Designing a minibinder for a Latilactobacillus transmembrane protein

The target is a transmembrane protein from Latilactobacillus, possibly just one domain of it. Its site is largely helical, with a hydrophobic surface bordered by charged side chains.

Target: MMTKDQTLMVLNVLKKKLQSLRLLRIVEELFSLYVIIEVFTASNQIILFGISFSEKNAVMLMLYLLIIDFCINRIRVNYKKTGQQLIQTLKNLTEQEQLFVKRFERF

Starting binder: SRKAIRALLAKAFKIRVRRLKRYIKEEVEEDGDGDGEEEAEEEDLKDFLEQVEIYLEAMEAIEEQ

Computed backbone of the complex, before any changes:
Amino acid sequence: MMTKDQTLMVLNVLKKKLQSLRLLRIVEELFSLYVIIEVFTASNQIILFGISFSEKNAVMLMLYLLIIDFCINRIRVNYKKTGQQLIQTLKNLTEQEQLFVKRFERF
Amino acid sequence: SRKAIRALLAKAFKIRVRRLKRYIKEEVEEDGDGDGEEEAEEEDLKDFLEQVEIYLEAMEAIEEQ
């Protein structure tokens, strides 16, 4: 029972959430790279933002970050599925609206 | 051994760089083809599973030294 305008507004909200999730994944990836580099280059102790870590704890942190990324990806997939279901209800789209849908499906 | 741990972390580093390049490419390319989405999801799962194995092997190597 949603109008086309209401559907497009919900899709825009989902797009913003998808953008936020992608940025979060990039930040987390950069942090993971930082941790790996510090473990690889450390001679005596691993220091991350001024906090001392053992090799075991540093690898545990990397595994924890990997699990978080997996969970974020599951949330992303769910938002995409919801968006695709809403897109299937859309009819008579303008050229601008077709471009928006095409970009949304890229996430 | 320490050498084994370093080899495992080097492997993990390569996977992380590949993932980061993929994320940056997706953010920059507005005209991207949607046909690659299923391949990207399969690659993410493969990367995830490979990294889990790497980190578990690294934990074992650390416990043995």

The binder has 65 residues in two helices joined by a loop. Every structure and outcome here is computed, and none is measured. Each trial makes two binder substitutions together in the template, the best design so far.

1. What happens when Leu45 to Ser accompanies Ile62 to Asp? Leu45 grazes target Phe70, while Ile62 rests on target Glu55, Lys56 and Val59. Prediction: The pair strongly destabilizes the complex. Ser45 finds no steady partner, and Asp62 loses Val59 while bringing negative charge near Glu55. Repulsion and lost hydrophobic contact probably both contribute.

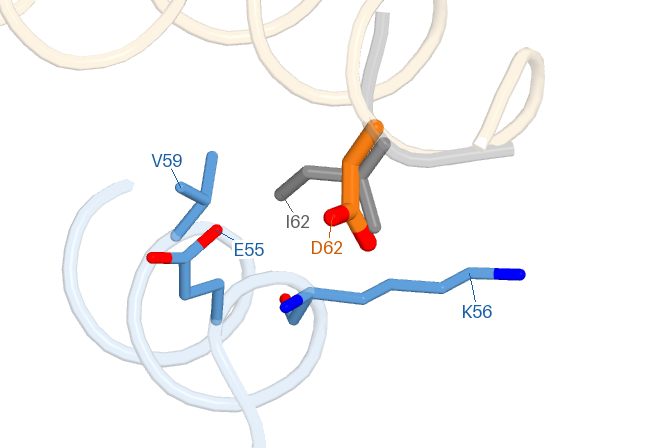
Ile62 to Asp beside target Glu55, Lys56 and Val59, with the old side chain gray, the new one orange and target residues blue. In every panel, a dashed line is a polar contact in that particular model; the text counts only contacts that most of the models share.

2. What about Leu9 to Tyr with Phe48 to Leu? Leu9 touches target Val39, and Phe48 lies against target Leu66 and Phe70. Prediction: The complex is stabilized, and this design becomes the template. Tyr9 spans target Ile36, Val39 and Val59, while Leu48 keeps both partners. The ring's wider reach is a plausible cause, though neither substitution is tested alone.

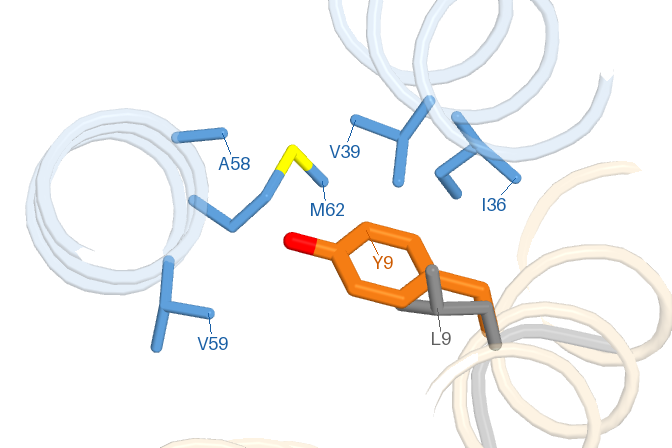
Leu9 to Tyr among target Ile36, Val39 and Val59.

3. Does length matter in Glu30 to Asp and Glu63 to Asp? Glu30's backbone hydrogen-bonds to target Arg106, and Glu63 forms a salt bridge with target Lys56. Prediction: Shortening both destabilizes the complex. Asp30 trades its bond for a salt bridge to target Arg103, and Asp63 keeps Lys56. These contacts offer no clear explanation.

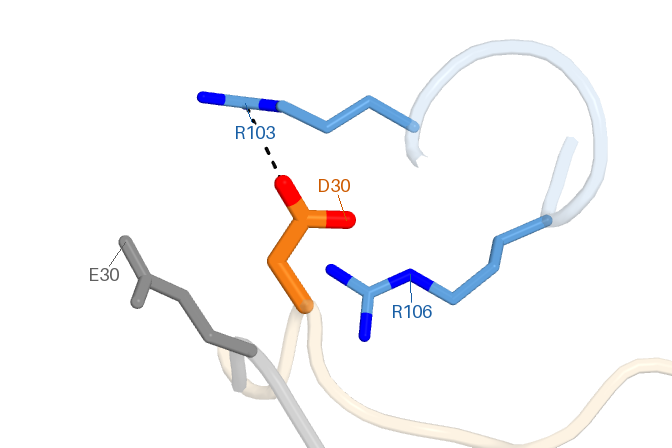
Glu30 to Asp near target Arg103 and Arg106.

4. How does Arg19 to Thr fare with Tyr55 to His? Arg19 forms salt bridges with target Glu29 and Asp69, and Tyr55 covers target Met62, Leu63 and Leu66. Prediction: Stability falls. Thr19 touches Glu29 but makes neither bridge, and His55 exchanges Leu66 for target Val59. Lost charge pairing and a smaller ring on a hydrophobic surface could each be responsible.

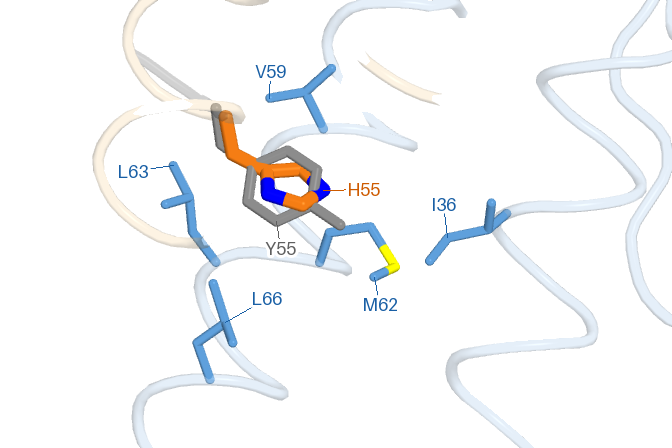
Tyr55 to His against target Val59, Met62, Leu63 and Leu66.

5. What follows from Leu20 to Phe and Ile62 to Thr? Leu20 sits against target Glu29 and Leu30, and Ile62 against target Glu55 and Lys56. Prediction: The complex is greatly destabilized. Both replacements keep those partners, so the cause is uncertain. The ring may fit poorly, or threonine may offer too little nonpolar surface.

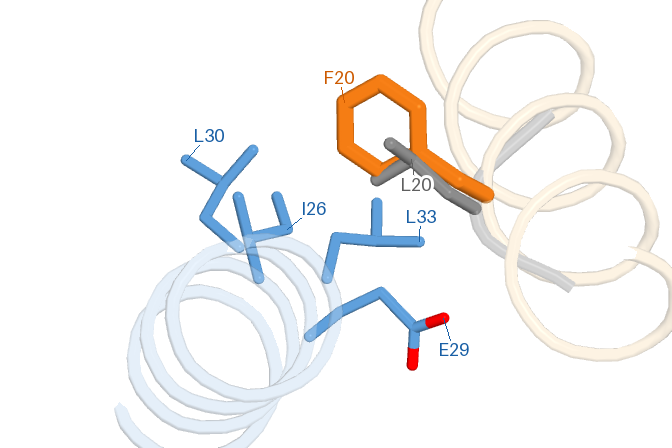
Leu20 to Phe beside target Ile26, Glu29 and Leu30.

6. What do two aromatic rings do, in Glu30 to Trp and Gln51 to Tyr? Glu30 holds target Arg106 through its backbone, and Gln51 leans on target Leu66. Prediction: They destabilize the complex markedly. Trp30 moves onto target Lys15, Arg103 and Phe107, while Tyr51 stays on Leu66. The Arg106 bond and two salt bridges elsewhere disappear, suggesting that the bulk disturbs the fit.

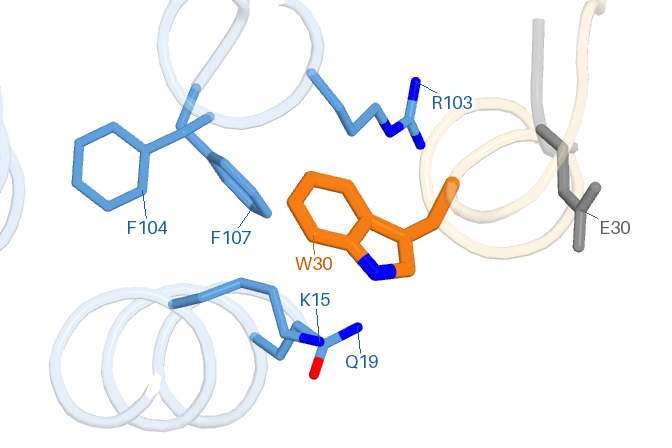
Glu30 to Trp near target Lys15, Arg103 and Phe107, with the old binder overlaid on the new pose.

7. How does the complex respond to Val17 to Ala and Glu41 to Lys? Val17 brushes target Leu33, and Glu41 contacts target Val77. Prediction: It is destabilized. Ala17 still brushes Leu33, but Lys41 has no lasting contact. A positive charge may be unwelcome near target Arg76 and Lys80.

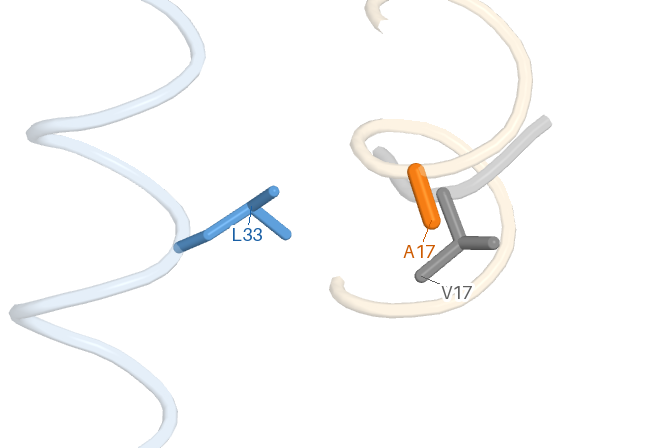
Val17 to Ala beside target Leu33.

8. What comes of Phe13 to Ile with Asp31 to Gln? Phe13 covers target Leu33, Ile36 and Ile37, while Asp31 only skims target Arg106. Prediction: Stability is essentially unchanged, and the template stays. Ile13 swaps Leu33 for target Phe40, and Gln31 remains marginal. One hydrophobic side chain apparently can stand in for another at 13.

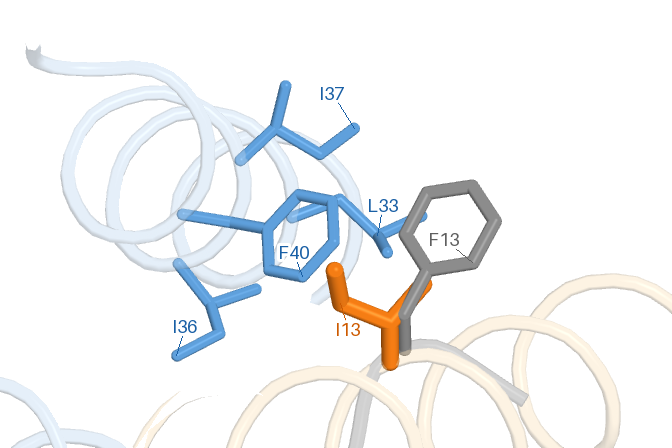
Phe13 to Ile among target Leu33, Ile36, Ile37 and Phe40.

9. What if Glu30 to Asp is paired with Glu41 to Arg? The glutamates touch target Arg106 and Val77, respectively. Prediction: This combination destabilizes the complex. Neither replacement holds a steady target contact. Both positive residues tried at 41 accompany losses, consistent with repulsion, although Asp30 may share the responsibility here.

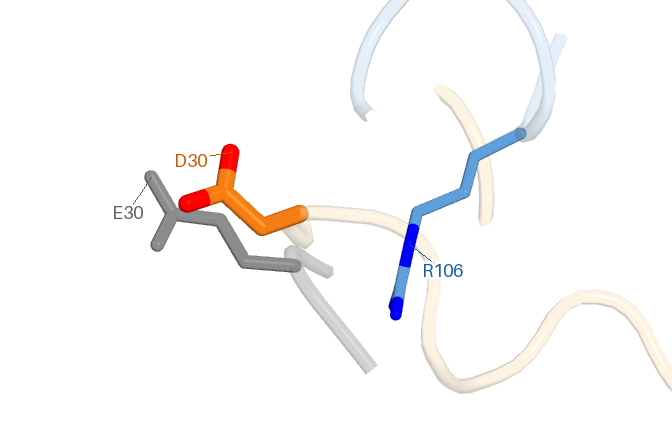
Glu30 to Asp near target Arg106.

10. Where do Tyr9 to Leu and Ile62 to Ala lead? Tyr9 spans target Ile36, Val39 and Val59, and Ile62 meets target Glu55 and Lys56. Prediction: A large destabilization follows. Leu9 reaches only Val39 and target Phe40, and Ala62 only Lys56. Leucine at 9 was workable in the starting design, and every replacement of Ile62 accompanies a large loss, so its hydrophobic bulk probably matters.

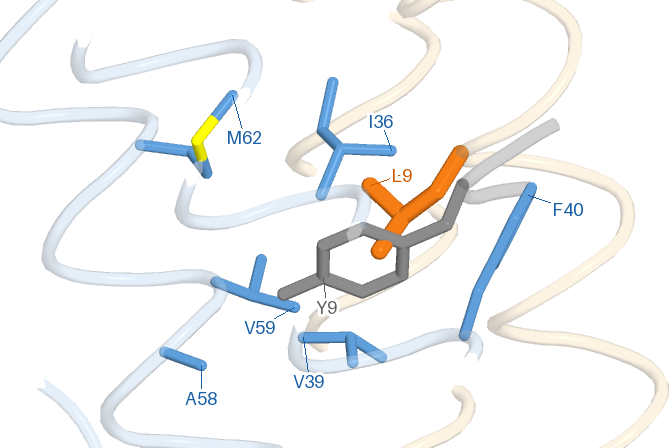
Tyr9 to Leu among target Ile36, Val39, Phe40 and Val59.

11. What is the effect of Ile5 to Val and Asp31 to Tyr? The old residues lightly touch target Glu55 and Arg106, respectively. Prediction: The complex loses stability. Val5 has no steady contact, while Tyr31 settles against target Arg103. Removing an acid from this basic neighborhood may cost something, but glutamine appeared tolerated at 31, so charge alone is an unlikely explanation.

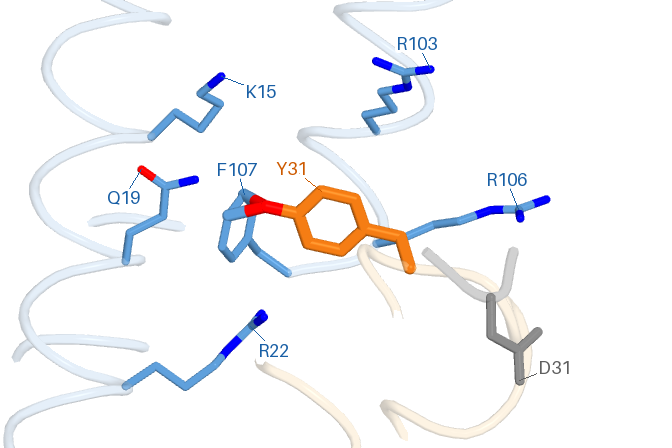
Asp31 to Tyr near target Arg103 and Arg106, with the old binder overlaid on the new pose.

12. Do hydroxyl groups matter, in Tyr9 to Phe and Val52 to Thr? Tyr9 lies across target Ile36, Val39 and Val59, and Val52 grazes target Leu66. Prediction: Removing one hydroxyl and adding another destabilizes the complex. Phe9 keeps all its partners and adds target Met62, while Thr52 still grazes Leu66. Tyrosine's hydroxyl may be useful, or threonine too polar for its surroundings.

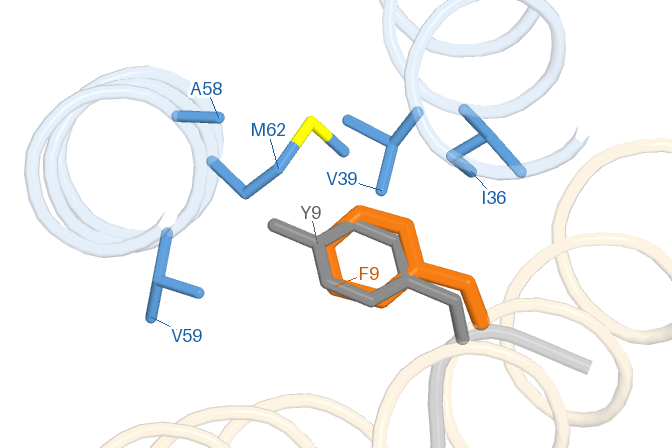
Tyr9 to Phe among target Ile36, Val39, Val59 and Met62.

13. What should we expect from Ala12 to His and Glu63 to Ala? Ala12 just reaches target Ile36, and Glu63 pairs with target Lys56. Prediction: The complex is severely destabilized. No reliable binding arrangement emerges, so new contacts cannot be assigned. Crowding at 12 and the missing salt bridge are both possible causes.

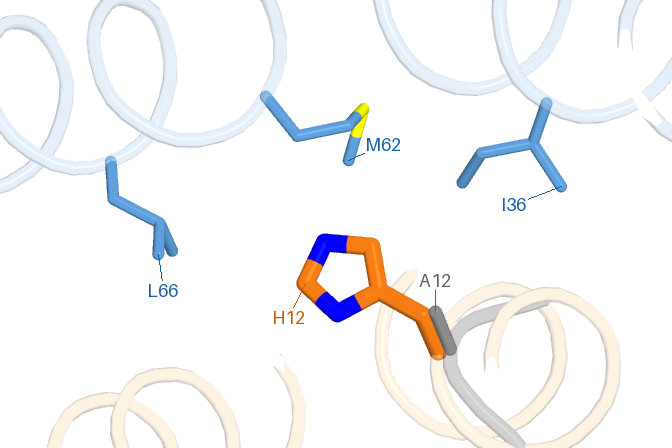
Ala12 to His near target Ile36, Met62 and Leu66.

14. How do Arg19 to Tyr and Gln51 to Leu play out? Arg19 bridges target Glu29 and Asp69, and Gln51 touches target Leu66. Prediction: Stability drops sharply. Tyr19 rests on Glu29 and hydrogen-bonds to target Arg25 and Asp69, while Leu51 keeps Leu66. As with threonine, a neutral residue at 19 may be a poor replacement for one that pairs with two acids.

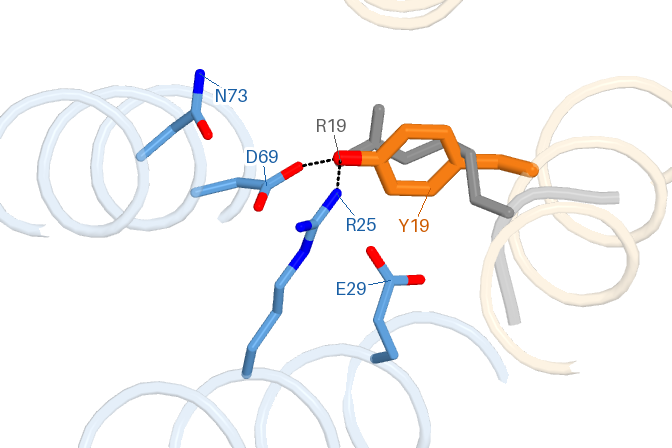
Arg19 to Tyr among target Arg25, Glu29 and Asp69.

15. What results from Arg6 to Lys and Arg16 to His? Arg6 lies on target Phe40 and hydrogen-bonds to the backbone of target Ala42. Arg16 forms salt bridges with target Glu28 and Glu29 and touches target Ser32 and Leu33. Prediction: The pair stabilizes the complex and is carried into the template. Lys6 keeps only Phe40. His16 hydrogen-bonds to Glu29 and nestles against Ser32, Leu33 and target Met62. A compact ring may suit this partly hydrophobic spot enough to outweigh the lost bridges, though Lys6 could also contribute.

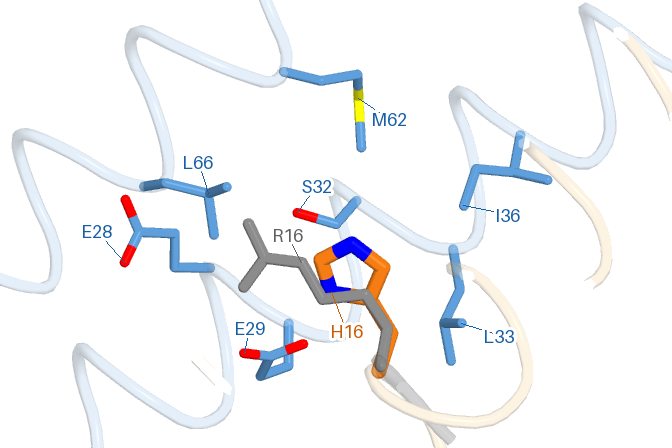
Arg16 to His among target Glu29, Ser32, Leu33 and Met62.

16. What happens with Glu27 to Ser and Ala58 to Gly? Glu27 pairs with target Arg22 and touches target Leu23, while Ala58 brushes target Val59. Prediction: The complex is destabilized. Ser27 touches Arg22 without a salt bridge, and Gly58 has no steady contact. Lost charge pairing and glycine's tendency to loosen helices are both plausible reasons.

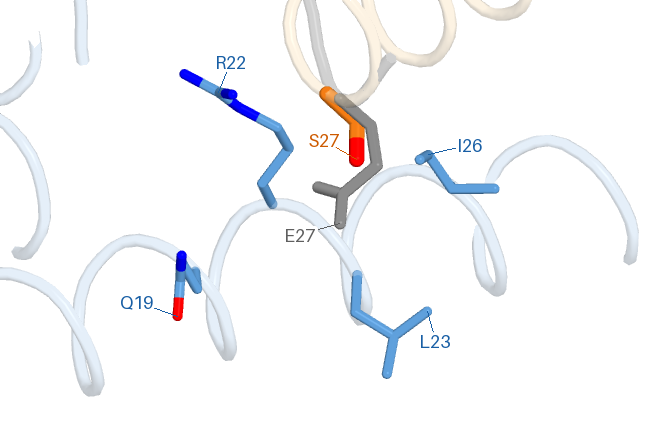
Glu27 to Ser near target Arg22 and Leu23.

The best design comes from trial 15 and carries Arg6 to Lys, Leu9 to Tyr, Arg16 to His and Phe48 to Leu. Its complex is predicted to be far more stable than the starting one, with a confidently modelled interface.

Final binder: SRKAIKALYAKAFKIHVRRLKRYIKEEVEEDGDGDGEEEAEEEDLKDLLEQVEIYLEAMEAIEEQ

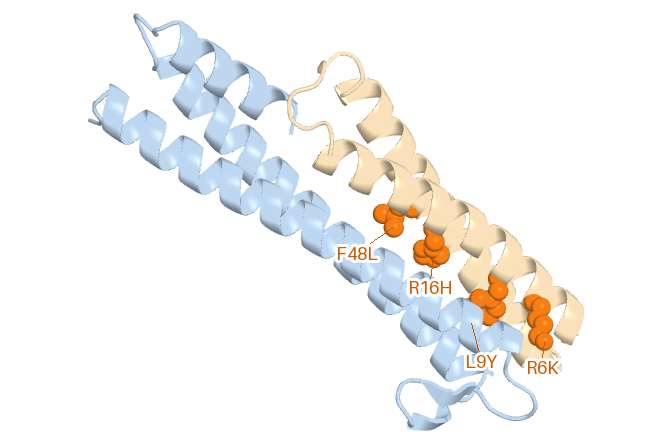
The final complex, with the target pale blue, the binder pale orange and the side chains that differ from the start as orange spheres.

What does this target want from a binder? With the caution that every substitution came paired, the predictions favor broad hydrophobic coverage by both helices. On the first, Tyr9 spans target Ile36, Val39, Phe40 and Val59, and its modelled hydrogen bond to the Val59 backbone suggests a use for the hydroxyl. Phe or Ile serves at 13, and His16 combines packing with a hydrogen bond to target Glu29. On the second helix, Leu48 and Tyr55 cover the surface around target Leu66, and Ile62 rests on target Glu55, Lys56 and Val59.

Around this core, the predictions favor complementary charges: binder Arg19 opposite target Glu29 and Asp69, and binder Glu27, Glu41 and Glu63 opposite target Arg22, the Arg76 and Lys80 pair, and Lys56, respectively. They argue against smaller or polar residues at 62, neutral ones at 19, positive ones at 41, replacing Glu30 and placing bulky rings in the loop.